A protein surface that mixes arginines with aromatic and aliphatic side chains poses a double problem: a binder has to cover nonpolar patches while accommodating the charged groups beside them. The target here, a heavy metal-responsive transcriptional regulator from the Terrabacteria group, presents such a surface to a helical minibinder of 94 residues. All structures and outcomes described are computed predictions, and none has been checked by experiment.

Target sequence: MKIGELARRTGLPSRTIRFYESAGVLAPPPRTDSGYRSYAAADAERLEFIMKARSLGLSLREIGEVLRIHDRHEPTCVHVRALLDDKLAQLDRLLRNLQEFRAELAALRQRLGDVLDCRPTGGRICAIIEGAPLGARPQVLDWLGPRRRQGPARAG

Starting binder sequence: GDEDIIKVLEEIAADMRVLGRGGGPDDKSAEEALKILINLLKDDLSDKDFEEFQKKFPGFDKSTAEAIVAANPDANNAPLTVAVFAEEMIKQLQ

Here is the predicted structure of the unmutated complex.
């Protein structure tokens, strides 16, 4: 089938299919005499797997690893289990960091509730915030505020 | 010409931003994302326009590509990084 039919079957734009080919998770298809890409039904099944795996949070590198094991006709379950265990461990760390940051904010809030003296001293905006430690902010907080992209300095 | 190259780059950037919003972070390098962009351009441009593009735009060296990624921390996966490179190329061609 041509790329247009594959796109209709999978619900993916043709450029997305070519992205997956270039990223190495879809095999380069054979070309027709006219130079068009020629896809098989197995390519649609592979794209459906890629879409599902991405929705579960697997990276393109992780997906490629699973597909290479499958292409060697080896069972994938042990590898997929290890990937999921790693994802769960990462989530547990993020939850702990978020709980720690919440506790820090709660402590600041409690101190502010005990301070009723609003007299200005030396032009400070808020002594409690100005005295707080720097640099402890978890990256995940960019997702909890107003809708924004992920935090600074993270590369895929 | 330049107008055709810019149009294709804009289309790539738009499509990759849609794809990237549907995904989480990944571990593709700046170099890998740039290679993907070049492959997409090669497919979408005529051979003549692709040759013209290559003459006008000799590419990003590794340090420049990494600096562009570092300046765009919101681009945290391969599709978003491809879009950022496409948008940067548009700026340089305009």

In the starting complex, helix 1 of the binder (E11, I12, D15, M16, L19) lies against target R15, T16 and F19. Helix 2 (I36, N39, L40, D43, D44) meets target R15, R18, F19, S22, A23 and R37, and D27, in the intervening loop, pairs with target R61. Each step makes one substitution in the working design, the best binder so far, and is compared with it.

The binder bearing A to G at position 78 is predicted to engage the target far less tightly than the working design does. A78, in helix 5, packs against target F19, whereas the glycine variant yields no reliable bound structure. Glycine removes a methyl group and tends to destabilize helices, and either effect could contribute. Alanine is retained.

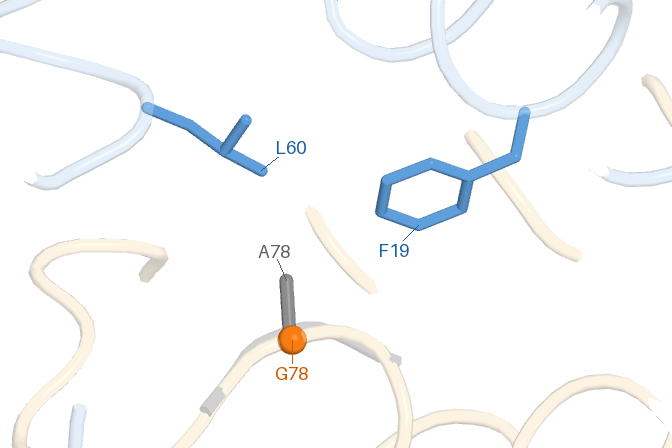
A to G at position 78, laid onto the earlier pose near target F19 and L60, with the old side chain gray, the new one orange and target residues blue. These views use one predicted model apiece and draw its polar contacts as dashes; some don't hold up in repeat predictions, and the text doesn't count them.

After D to E at position 15, the binder is expected to hold on to the target more tightly. Both acids pack against target R15 from helix 1 and form a salt bridge with it. The binder shifts, however, and the backbone of its K28 gains a hydrogen bond to target R149. The extra methylene may let the charges pair with better geometry. This variant becomes the working design.

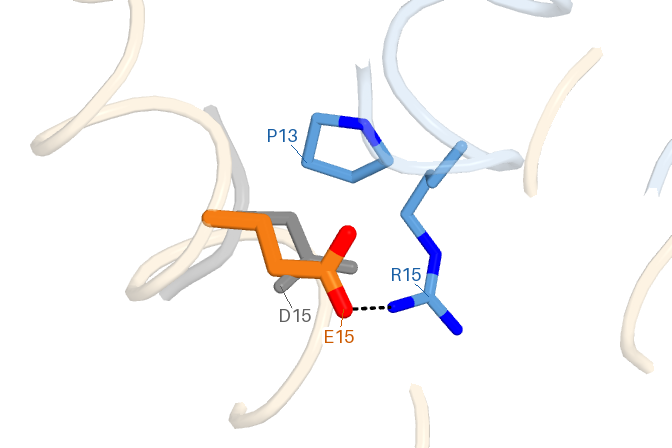
D to E at position 15, with target P13 and R15.

The prediction for D to K at position 43 is that binding is sharply down. D43 forms salt bridges with target R18 and R37. Lysine still packs against both, but brings a positive charge close to target R31 and R37, probably replacing attraction with repulsion. The binder moves and loses the hydrogen bonds from K28 to target R149 and from N39 to target S22. Aspartate stays.

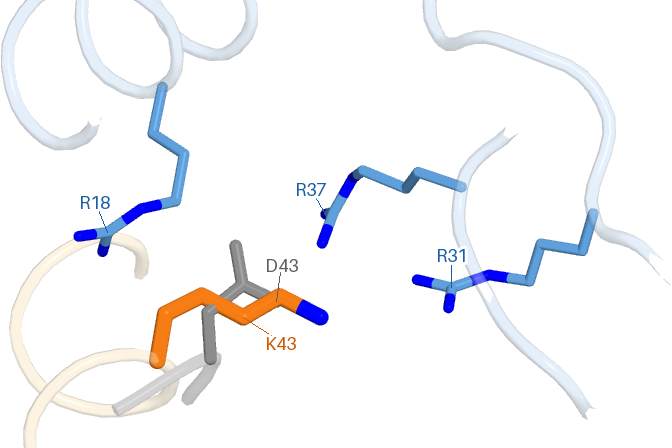
D to K at position 43, with target R18, R31 and R37.

Modelled binding after A to R at position 70 is essentially unchanged. Neither side chain at this helix 4 position makes steady contact with the target. The pose shifts and the bond from binder K28 to target R149 disappears, at no evident cost. The substitution is not kept.

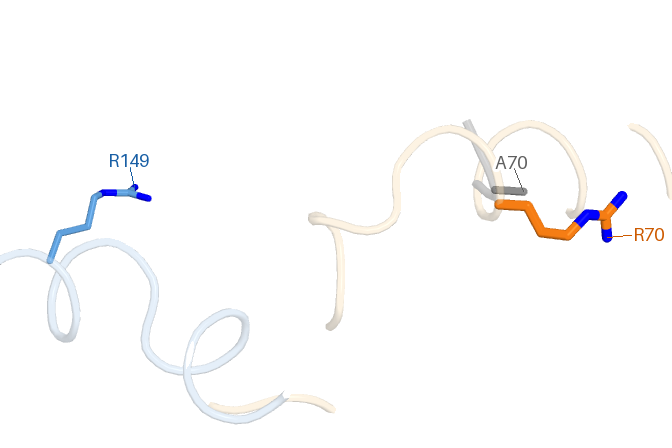
A to R at position 70, with target R149.

When K to L at position 28 is introduced, predicted binding remains much the same. This loop lysine hydrogen bonds to the backbone of target A23 and, through its own backbone, to R149. Leucine only grazes target L60 and R61, and binder D26 loses its packing against target S59. The lysine's bonds thus appear dispensable, although the working design remains as it is.

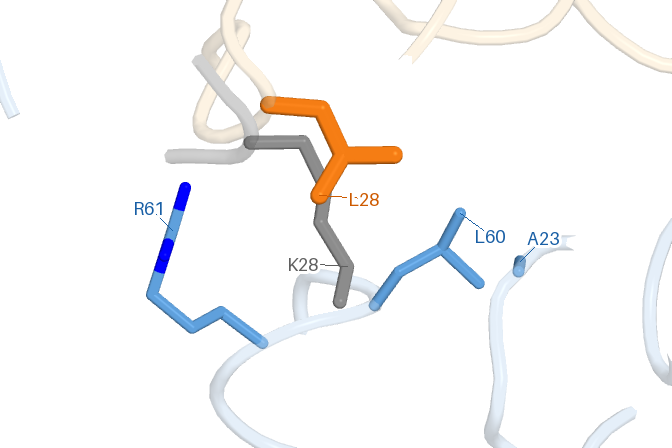
K to L at position 28, with target A23, L60 and R61.

The binder bearing D to V at position 26 is predicted to engage the target less tightly. D26 rests against target S59, while valine finds no lasting contact. The binder shifts, separating A78 from target F19 and K28 from target R149. Since the S59 contact also lapses in the neutral L28 variant, the cost may instead come from losing a charge or placing a branched side chain in this loop. D26 is retained.

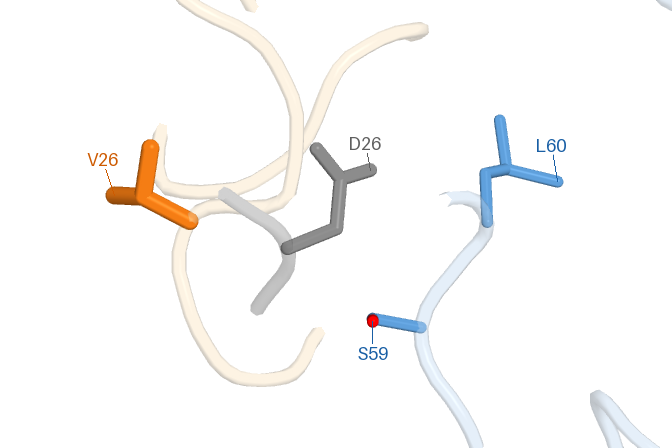
D to V at position 26, with target S59 and L60.

After D to Y at position 43, the modelled binder holds on more loosely. Tyrosine packs against target R18 and R37 and hydrogen bonds to target E21 and R37, but the aspartate's salt bridges are gone, as is the bond from binder K28. The results here suggest that charge governs this position: the acid fares best, the neutral ring worse and the base far worse. Aspartate again stays.

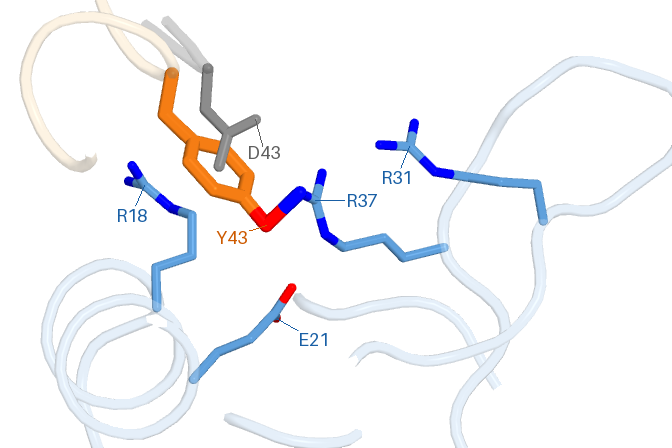
D to Y at position 43, with target R18, E21, R31 and R37.

For A to S at position 33, computed binding is flat. Neither residue at this helix 2 position touches the target consistently. Binder K28 exchanges its bond to target R149 for packing against target A23, with no apparent consequence. The serine is not carried forward.

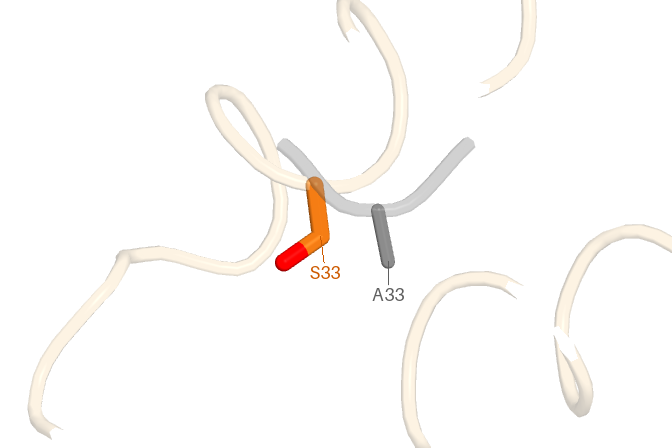
A to S at position 33, with no target residue close enough to be drawn.

Predicted binding after E to Y at position 11 is greatly reduced. E11 forms a salt bridge with target R15, whereas tyrosine merely packs against it. The binder moves, pulling I12 away from R15 and K28 away from target R149. An aromatic ring can lie against an arginine, but here that seems a poor replacement for an opposite charge. Glutamate is retained.

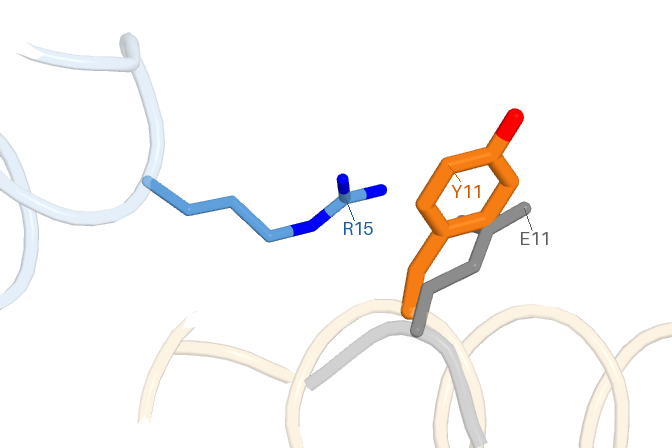
E to Y at position 11, with target R15.

When A to D at position 75 is introduced, binding is predicted to weaken. This loop position has no steady target contact before or after. The pose shifts and binder K28 loses its bond to target R149, but that also happens in neutral steps, so the contacts do not explain the result. Alanine stays.

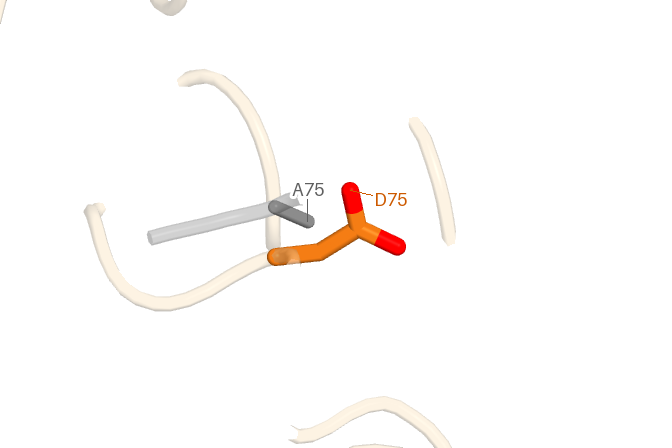
A to D at position 75, with no target residue close enough to be drawn.

The binder bearing D to E at position 74 is expected to engage the target about as tightly as the working design does. D74 packs against target P146 from a loop. With glutamate, the binder shifts and both this contact and the K28 bond lapse, suggesting that they contribute little. The substitution is set aside.

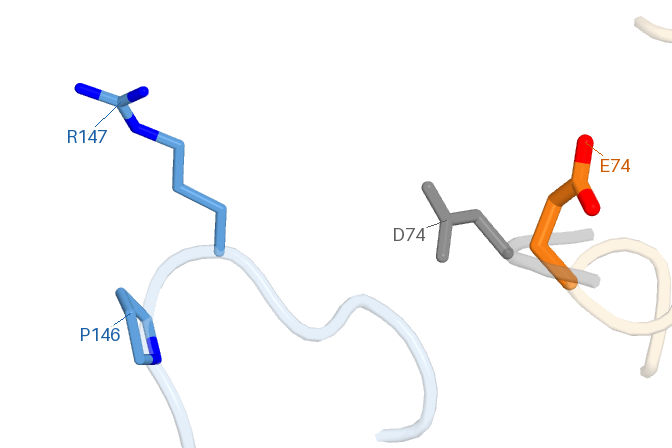
D to E at position 74, with target P146 and R147.

After D to Y at position 44, the binder is predicted to hold on far more loosely. D44 bridges target R15 and R18, and the tyrosine variant cannot be placed on the target with confidence. Lost charge pairing and the bulk of the ring are both plausible causes, which this step cannot separate. Aspartate is retained.

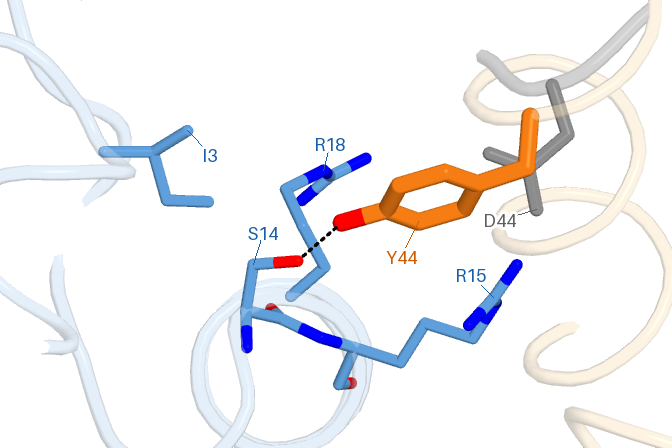
D to Y at position 44, with target I3, S14, R15 and R18.

With E to A at position 15, computed binding is steeply down. Alanine still touches target R15 but cannot form the salt bridge. The binder shifts, K28 loses its bond, and new packing of D26 against target L60 does not compensate. Taken with the aspartate result, this implies that position 15 needs a negative charge, preferably on the longer side chain. E15 stays.

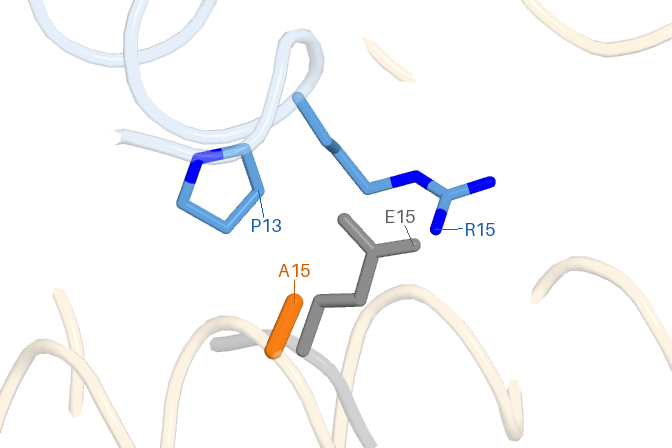
E to A at position 15, with target P13 and R15.

Modelled binding after L to A at position 40 is much reduced. L40 packs against target R18, which alanine no longer contacts steadily. The pose changes, and binder D26, K28 and N39 lose their contacts with target S59, R149 and S22, respectively. Leucine probably supplies the nonpolar bulk that seats helix 2 against the arginine, and it is retained.

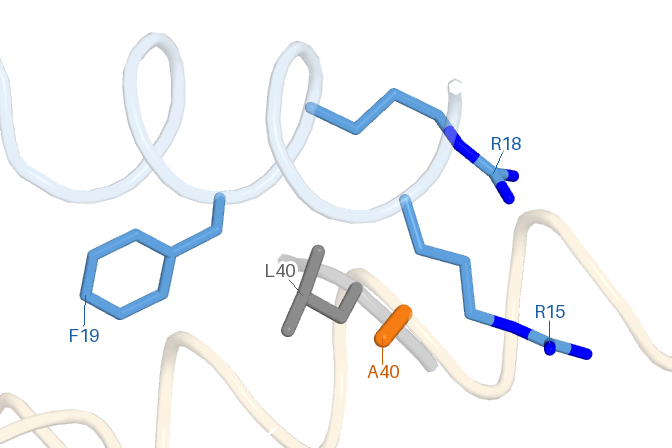
L to A at position 40, with target R15, R18 and F19.

When A to N at position 70 is introduced, predicted binding is left essentially unchanged. Asparagine, like alanine and arginine, makes no persistent target contact here, and the K28 bond again lapses without penalty. The position appears tolerant, and the working design keeps alanine.

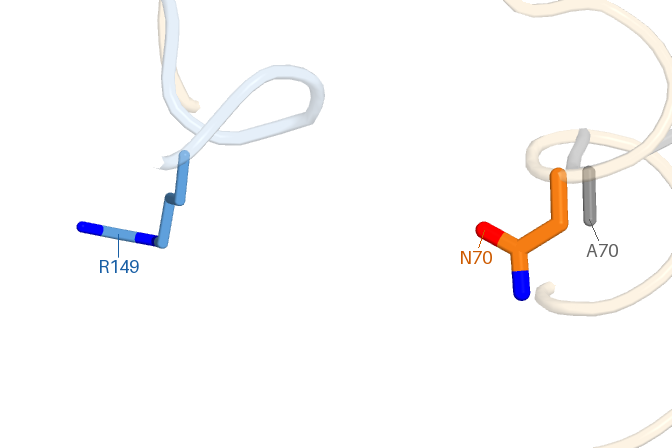
A to N at position 70, with target R149.

The binder bearing G to F at position 23 is predicted to engage the target more tightly. The loop glycine only brushes target R54, whereas phenylalanine packs against target Y20, R54, S59 and L60. The binder shifts, and its D26 gains hydrogen bonds to target S59 and the backbone of L60 and R61, while the contacts of K28 with target R149 and A78 with target F19 are lost. The ring likely fills a partly nonpolar recess and settles the loop beside it. This variant becomes the working design.

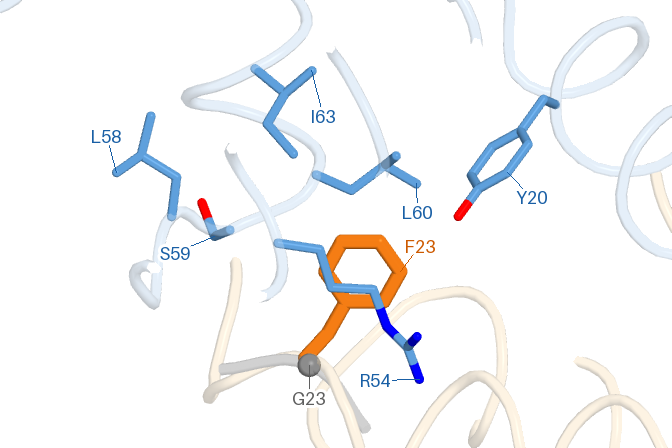
G to F at position 23, with target Y20, R54, L58, S59, L60 and I63.

After N to D at position 39, the binder is expected to hold on about as tightly as the working design does. Both residues hydrogen bond to target S22. Aspartate also packs against it, and the backbone of binder G22 gains a hydrogen bond to target R54. The added charge forms no salt bridge, which may explain the lack of benefit. Asparagine stays.

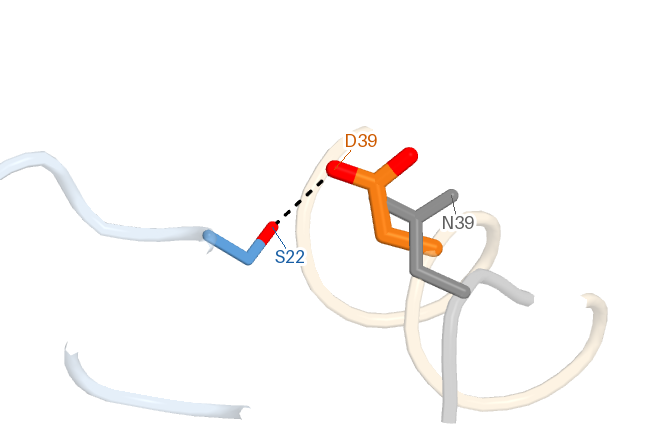
N to D at position 39, with target S22.

The best design overall carries D to E at position 15 and G to F at position 23. It has a confidently modelled interface and is predicted to bind far better than the starting design.

Final binder sequence: GDEDIIKVLEEIAAEMRVLGRGFGPDDKSAEEALKILINLLKDDLSDKDFEEFQKKFPGFDKSTAEAIVAANPDANNAPLTVAVFAEEMIKQLQ

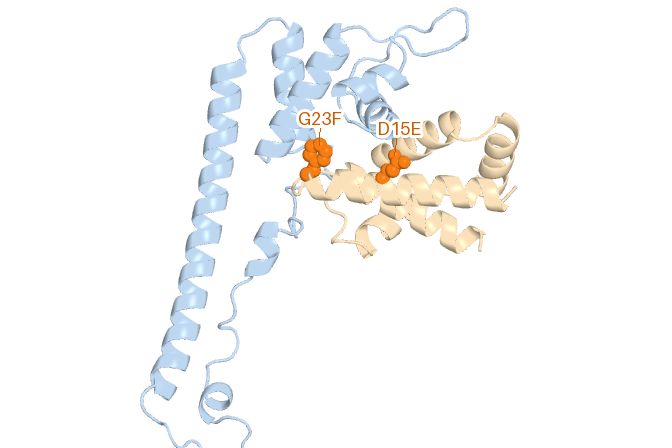
The final complex, with the target pale blue, the binder pale orange and the substituted side chains at positions 15 and 23 as orange spheres.

Against this target, the predictions favor acids placed directly opposite the arginines: binder E11 and E15 at target R15, D44 between R15 and R18, and D43 at R18 and R37. Glutamate is preferred to aspartate at position 15. They also favor an aromatic ring at position 23, against target Y20, R54 and L60, and aspartate at position 26, beside target S59 and R61. Nonpolar bulk is preferred at position 40, and alanine over glycine at 78. Binder M16, L19, I36 and P79 cover target F19 in the model, although they are not varied here.

The predictions disfavor replacing the arginine-paired acids with neutral or basic residues, even ones that add packing or hydrogen bonds. Extra negative charge without a partner brings no predicted gain at position 39 and a loss at 75. Positions 28, 33, 70 and 74 tolerate the substitutions tried, and the hydrogen bond to target R149 does not appear worth designing around.